# Single swaps in a minibinder against PemK

The target is the growth inhibitor PemK from Hyphomicrobiales: MARIPPPEPGLVVRYDFLWPEDAARGLVSGKDRPACVVLVVARPLHPQSPEVILLPITHRPPSPGSFALELPAAEKRRLGLDDERSWIAIEYANREDWPKGLVPVGGRNEGFTYGTLSGPIARQLAELLRAAARARRVTIVPRP

The starting design is a 67-residue minibinder: MITFTFLDSRGRTVRVELTPAQAERFIRRSARAYGVDVPEALRRHPPEEVATLLLFPDPDGLRAVAR

Computed backbone of the complex, before any changes:
């Protein structure tokens, strides 16, 4: 079994992500998809079980005017994602106890991570996330 | 100490350690700056979630209370 790494901002994992609209309808489980860690919160009483904020990666094109970041094809290939267009959907987040909800990534070198966002993509993500938060367009679903 | 690890405006990883009192001060400082109703926000969300929402628009405020 591959070890689950400690979380870090920019880390991309396969995760059981729950959309806010589904959570509002009472659903308690999501659908596995790539997701990106953007915040890690560690507390002294639980140093081995940090909380994370995760943003989903989706093939669903963003609505006009929404905050989203398209992943370039080269970035997707580097991370081992599929060849279909993808976006980090910045307005939708899950708060989770690491490493709950992680799903193994398939393939020869099975593990739980796709890799870490490149510097340029991480910069764009950080800028967009800040803008979305200032506009009050980020919804966080706390997972049990 | 509560440790927040996040991406700064340049996309670089930063780590800030706060006592619970410093975290509360960050929430109050940032909420005032951004017009957020702290009692209402805390009624809807846990304190750490409120802090994360405010962190992304006000990372300088987080660093300031850590001093």
């Amino acid at each position: 079994m591959a070890r689950i790494p400690p979380p870090e901002p920019g880390l991309v994992v396969r995760y059981d992500f729950l959309w806010p609209e589904d959570a509002a309808r009472g659903l308690v489980s999501g659908k596995d998809r790539p997701a990106c860690v953007v915040l890690v919160v560690a507390r002294p009483l639980h140093p081995q079980s940090p909380e994370v904020i995760l943003l989903p990666i989706t093939h669903r094109p963003p609505s006009p005017g929404s905050f989203a970041l398209e992943l370039p094809a080269a970035e997707k290939r580097r991370l081992g994602l599929d060849d279909e267009r993808s976006w980090i959907a910045i307005e939708y987040a899950n708060r989770e106890d690491w490493p709950k909800g992680l799903v193994p990534v398939g393939g020869r070198n099975e593990g739980f991570t796709y890799g870490t966002l490149s510097g340029p993509i991480a910069r764009q993500l950080a800028e967009l996330l800040r803008a979305a938060a200032r506009a009050r367009r980020v919804t966080i679903v706390p997972r049990p | 100490m509560i440790t927040f690890t996040f991406l700064d405006s340049r996309g670089r990883t930063v780590r800030v350690e706060l006592t619970p009192a410093q975290a509360e001060r960050f929430i109050r400082r940032s909420a005032r700056a951004y017009g957020v109703d702290v009692p209402e926000a805390l009624r809807r969300h846990p304190p750490e979630e409120v802090a994360t929402l405010l962190l992304f628009p006000d990372p300088d405020g987080l660093r300031a209370v850590a001093r």

The site on PemK combines an exposed strand edge at V40 and A42 with a hydrophobic surface that includes P9, L39, V41, L129 and I140, bordered by arginines. The binder pairs its first strand with that edge and lays its third helix across the adjoining surface.

All structures and binding changes are computational predictions, unconfirmed by measurement. Each candidate makes one swap in the running best, initially the starting design, and is compared with it.

## 1. T13→K

Binder T13, on the second strand, rests against target P9. In the prediction, T13→K seems inconsequential for binding and is not kept. Lysine retains that contact and forms a salt bridge with target E8, but solvent exposure may leave the pairing little net value.

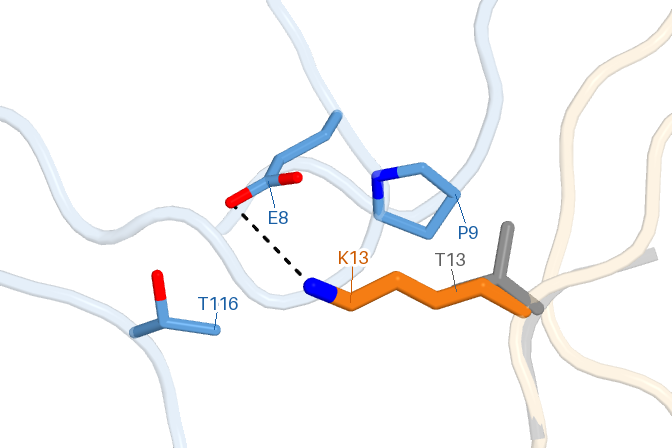
T13→K, with the old side chain in gray, the new one in orange and target E8, P9 and T116 in blue. Here and below, any dashes link polar atoms that lie close in one sampled model; the text counts only contacts that most of the models share.

## 2. D8→A

Binder D8, on the first strand, only grazes target A126 and R130. With D8→A, the binder is predicted to bind far less avidly, and the swap is dropped. No reliable bound arrangement emerges. Such marginal contacts cannot explain the loss; aspartate may instead support the binder's adjacent turn.

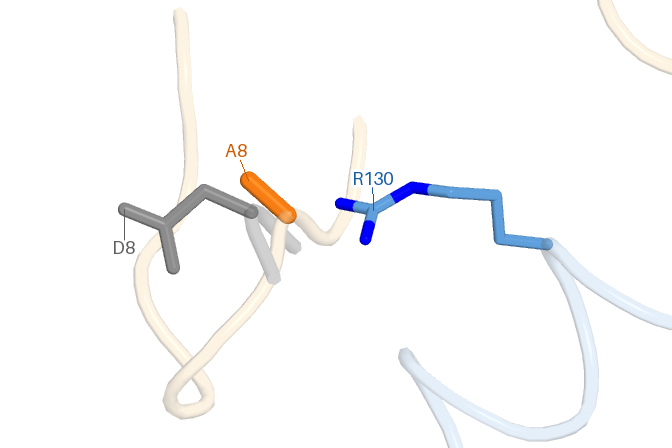
D8→A beside target R130.

## 3. L7→F

Binder L7, on the first strand, lies against target P9 and A122. The aromatic swap L7→F strengthens predicted binding and enters the running best. Phenylalanine keeps both partners and reaches target G10, while binder F56 gains target I53. The broader ring probably fills space left beside the glycine.

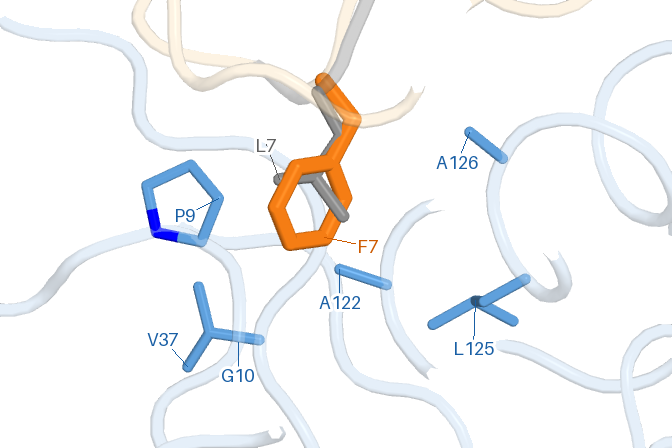
L7→F among target P9, G10, V37, A122, L125 and A126.

## 4. F4→I

Binder F4, on the first strand, covers target L39 and V41. It seems that F4→I, when placed in the running best, is unfavorable to predicted binding, so F4 stays. Isoleucine merely skims target L39, V40 and V41. Branching close to the backbone probably leaves it too little reach.

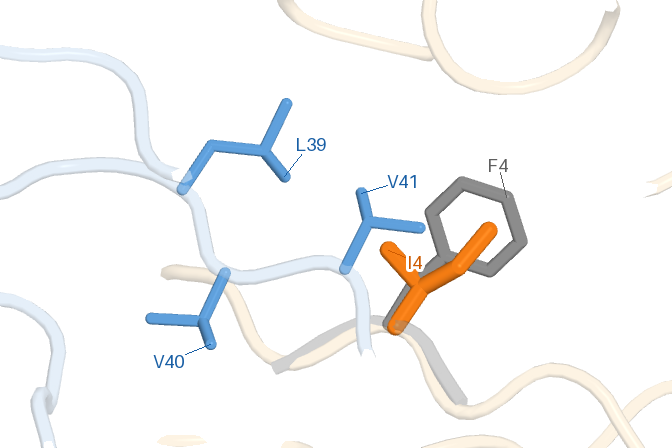
F4→I opposite target L39, V40 and V41.

## 5. F56→I

Binder F56, on the third helix, nestles among target V38, L39, I53 and L129. With F56→I, the modelled binder may well bind less avidly, and the swap is discarded. Isoleucine touches target L129 and A133 but loses the strand residues, suggesting that the ring is needed to span this hydrophobic patch.

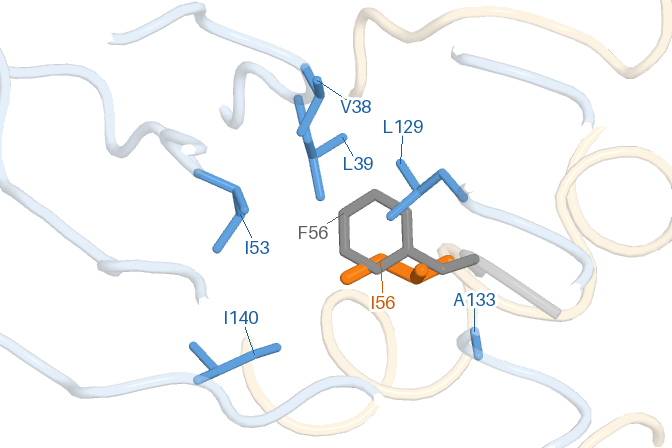
F56→I among target V38, L39, I53, L129, A133 and I140.

## 6. T3→E

Binder T3, on the first strand, shares a backbone hydrogen bond with target A42. The acidic swap T3→E weakens computed binding and is not kept. The bond survives, but binder F4 and F6 lose target L39, and binder E49 loses a salt bridge to target R95. Threonine's preference for strands may help hold this edge in place.

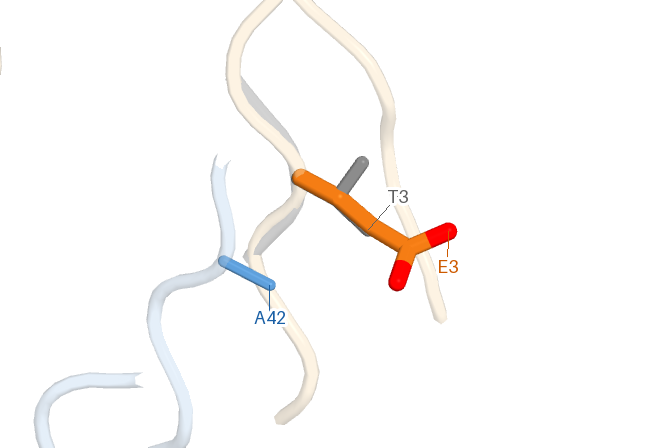
T3→E next to target A42.

## 7. P57→A

Binder P57, on the third helix, meets target A133 and R134, with a backbone hydrogen bond to the latter. P57→A appears favorable to predicted binding and is carried forward. Alanine rests on the same pair. Binder E49 and T52 gain target I140 and binder L53 gains target V138, although binder F4 and F6 lose target L39. Removing proline plausibly lets the helix settle closer.

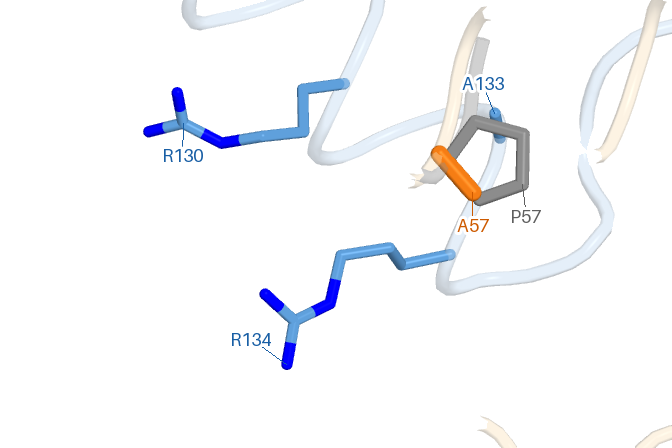
P57→A with target R130, A133 and R134.

## 8. E48→Q

Binder E48, on the third helix, now only brushes target R95. With E48→Q, the binder is expected to bind much as before, so E48 remains. Glutamine sits loosely near target R43, E51 and R95, suggesting that charge matters little here.

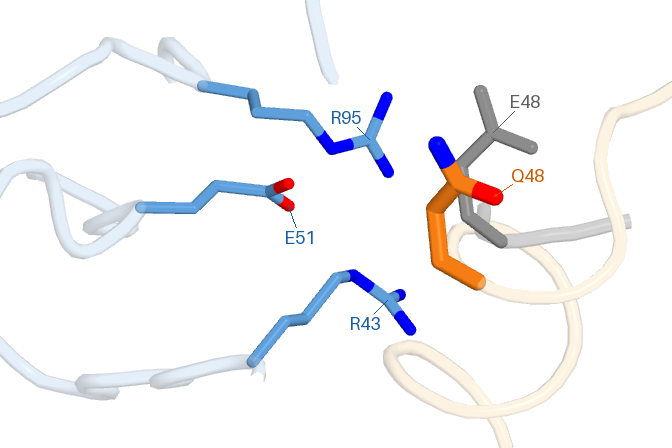
E48→Q near target R43, E51 and R95.

## 9. R10→L

Binder R10, in a loop, makes glancing contact with target R123. The hydrophobic swap R10→L leaves predicted binding essentially as is and is not adopted. Leucine is similarly peripheral, so there was probably little repulsion between the arginines to relieve.

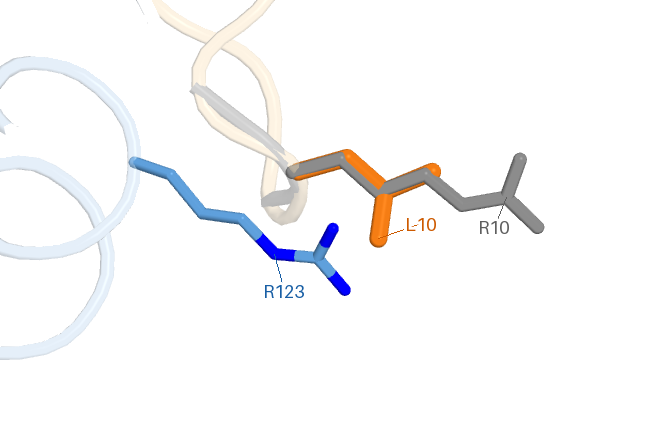
R10→L near target R123.

## 10. E49→A

Binder E49, on the third helix, leans on target I140. It seems that E49→A is inconsequential for modelled binding, and the running best stands. Alanine nearly loses the contact, while binder Y34 regains a backbone hydrogen bond to target R136. The glutamate's packing appears dispensable.

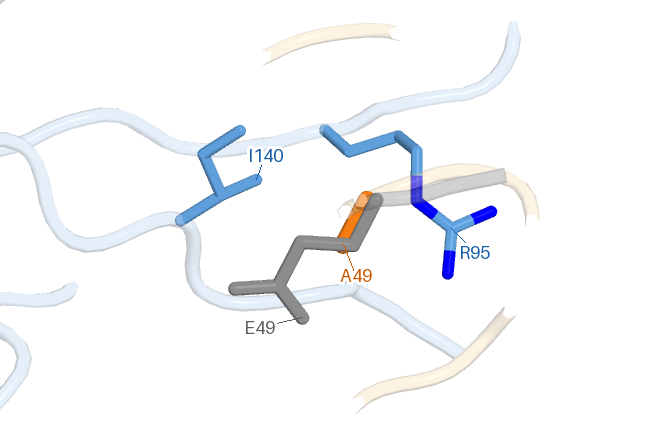
E49→A with target R95 and I140.

## 11. L53→I

Binder L53, on the third helix, contacts target V138 and I140. With L53→I, the binder is predicted to bind about as before, and leucine stays. Isoleucine reaches the same partners, so this patch apparently accepts either aliphatic shape.

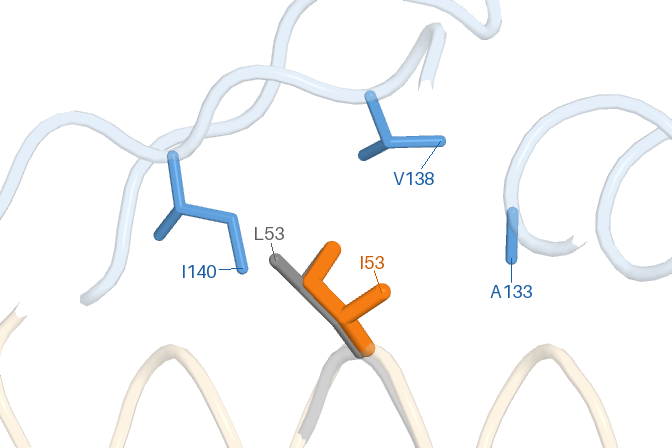
L53→I facing target A133, V138 and I140.

## 12. Y34→V

Binder Y34, on the first helix, lies against target R134. The smaller side chain of Y34→V strengthens predicted binding, and this candidate becomes the running best. Valine scarcely reaches that arginine, so the contacts do not explain the gain. Less bulk may ease the fit at the rim.

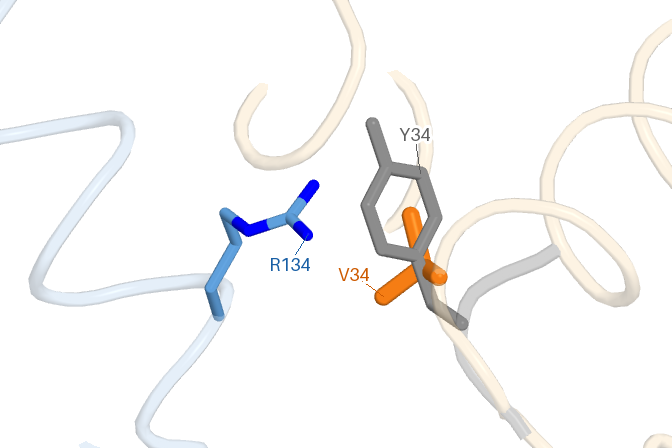
Y34→V beside target R134.

## 13. S30→A

Binder S30, on the first helix, has no consistent target contact. When placed in the running best, S30→A seems inconsequential for computed binding and is left out. Alanine also stays clear of the target, which probably accounts for the indifference, although binder V34 now rests on target R134.

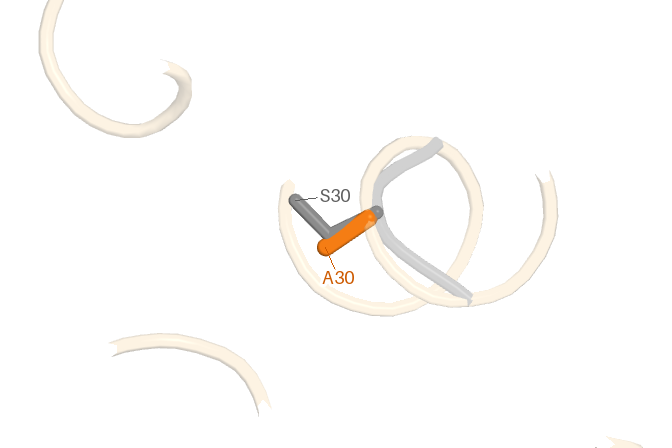
S30→A, with no target residue near enough to draw.

## 14. A57→K

Binder A57 sits against target A133 and R134, and in the running best its backbone hydrogen-bonds to the latter. With A57→K, the binder is expected to bind far less avidly, so alanine stays. Lysine only grazes target A133, and binder E49, T52 and L53 lose contacts with target I140 or V138. A long, positive side chain probably fits poorly in this tight, arginine-lined spot and displaces the helix.

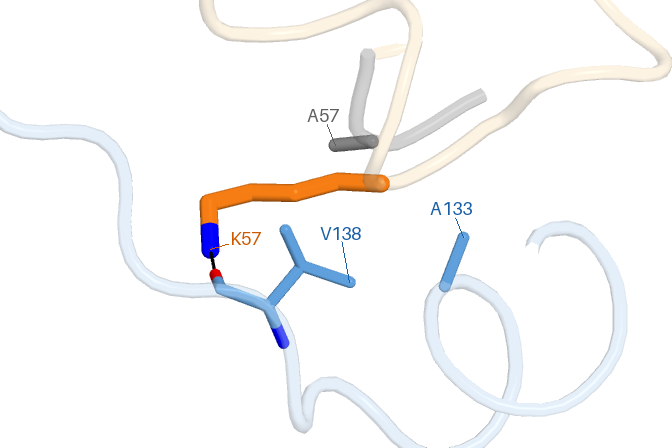
A57→K with target A133 and V138, the old binder overlaid on the new pose.

## 15. F4→Y

Binder F4 now rests on target V41 alone. The hydroxyl added by F4→Y leaves predicted binding about as is, and the swap is not retained. Tyrosine preserves the contact, presumably because the ring does the packing in both cases.

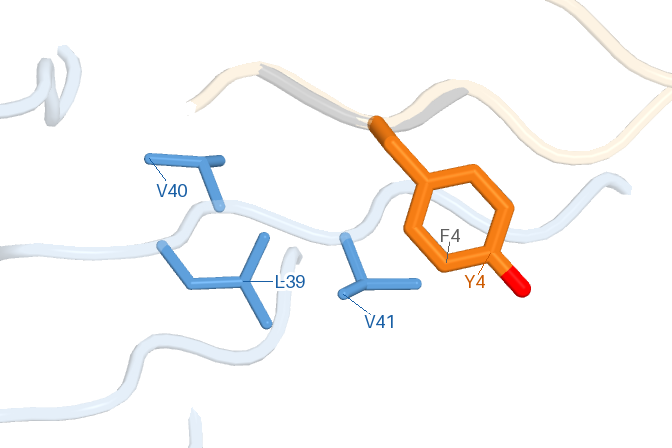
F4→Y alongside target L39, V40 and V41.

## 16. D8→N

Binder D8 lies just within reach of target A126. It seems that D8→N is inconsequential for predicted binding, so D8 remains. Asparagine makes the same faint contact. Given the large loss with alanine, a short hydrogen-bonding side chain probably matters more than charge, perhaps for the binder's own structure.

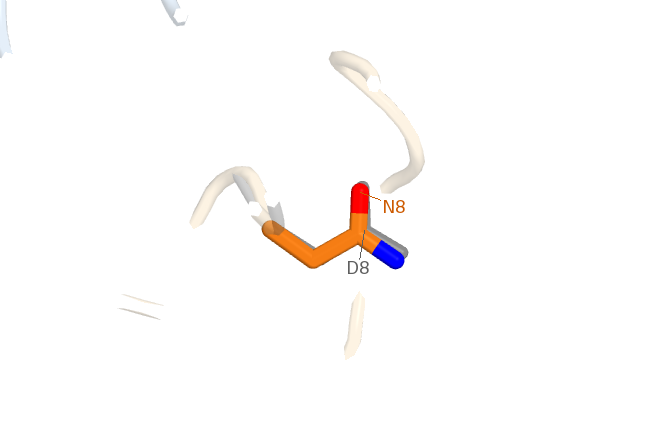
D8→N, with no target residue close enough to show.

## 17. F4→L

Binder F4 contacts target V41 across the paired strands. With F4→L, the modelled binder may well bind just as before, and phenylalanine stays. Leucine keeps the contact that isoleucine largely lost in an earlier running best, suggesting that reach and shape count for more than aromaticity.

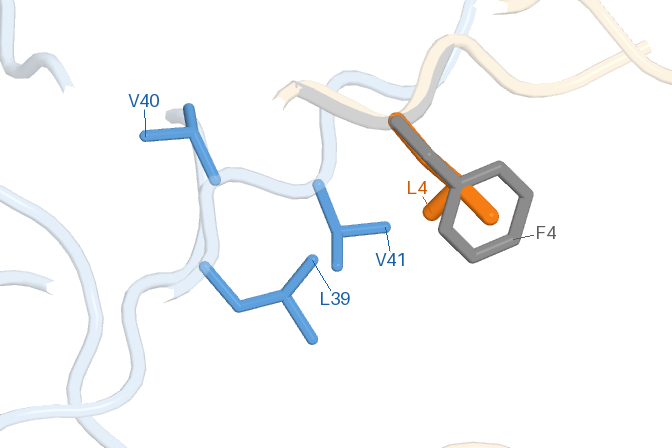
F4→L opposite target L39, V40 and V41.

## 18. E49→Y

Binder E49 touches target I140 from the third helix. The aromatic swap E49→Y leaves computed binding much as it is and is set aside. Tyrosine keeps the packing and hydrogen-bonds to the backbone of target I140. That bond may simply replace one with water.

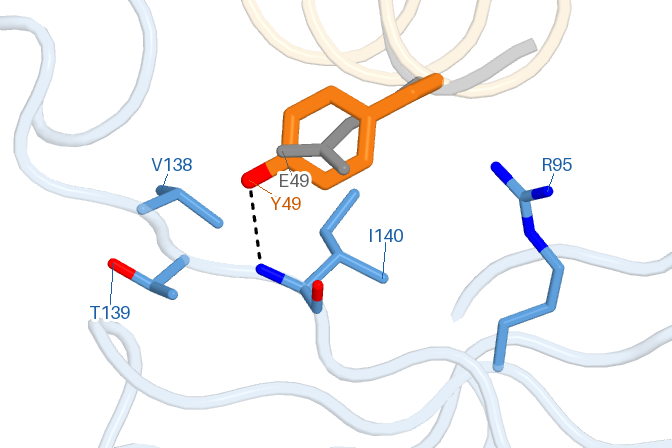
E49→Y with target R95, V138, T139 and I140.

## 19. E48→M

Binder E48 lies at the fringe of target R43 and R95. E48→M appears inconsequential for predicted binding and is not carried forward. Methionine only brushes target V41 and R43, probably burying too little surface to matter.

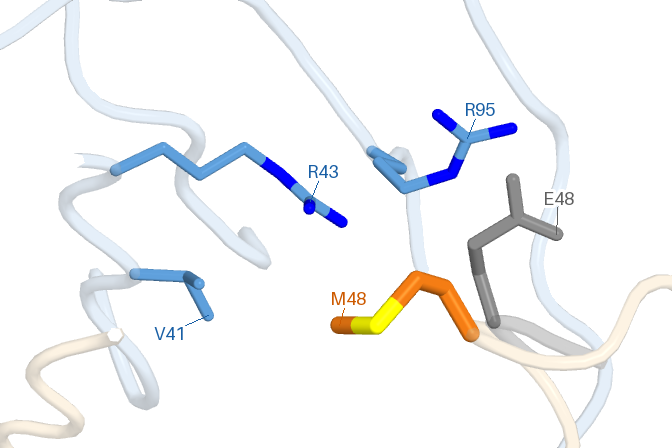
E48→M near target V41, R43 and R95.

## The resulting design

The overall best carries L7→F, Y34→V and P57→A. It is predicted to be a far better binder than the starting design, and its interface is modelled with confidence.

Its sequence is: MITFTFFDSRGRTVRVELTPAQAERFIRRSARAVGVDVPEALRRHPPEEVATLLLFADPDGLRAVAR

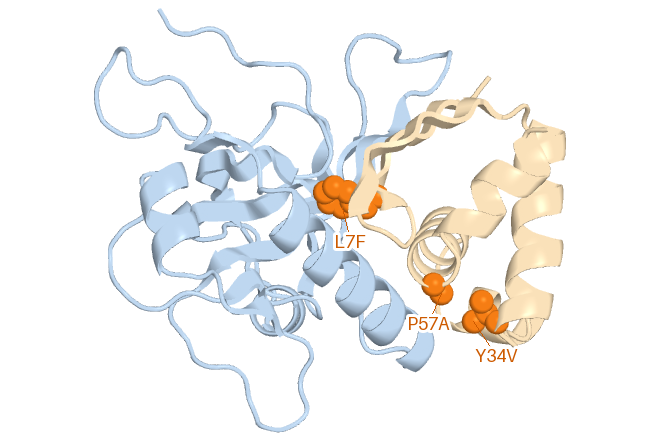
The final complex, with the target in pale blue, the binder in pale orange and the side chains that differ from the start as orange spheres.

## What PemK wants from a binder

The predictions favor a strand paired with the target's edge, with the backbones of binder T3 and T5 bonded to target A42 and V40. Along it, binder position 7 does better with phenylalanine than leucine against target P9, G10 and A122. Position 4 needs a side chain that reaches target V41, as phenylalanine, tyrosine and leucine do, and position 8 suits aspartate or asparagine.

On the binder's third helix, the predictions favor a large aromatic at position 56 against target V38, L39, I53 and L129, leucine or isoleucine at 53 against target V138 and I140, and a small alanine at 57 against target A133 and R134. On the first helix, valine is preferred to tyrosine at 34. The swaps tried at binder positions 10, 13, 30, 48 and 49 change little, even when they add a salt bridge or hydrogen bond.

The choices predicted to harm binding are glutamate at binder position 3, isoleucine at 4 or 56 and, most of all, alanine at 8 or lysine at 57.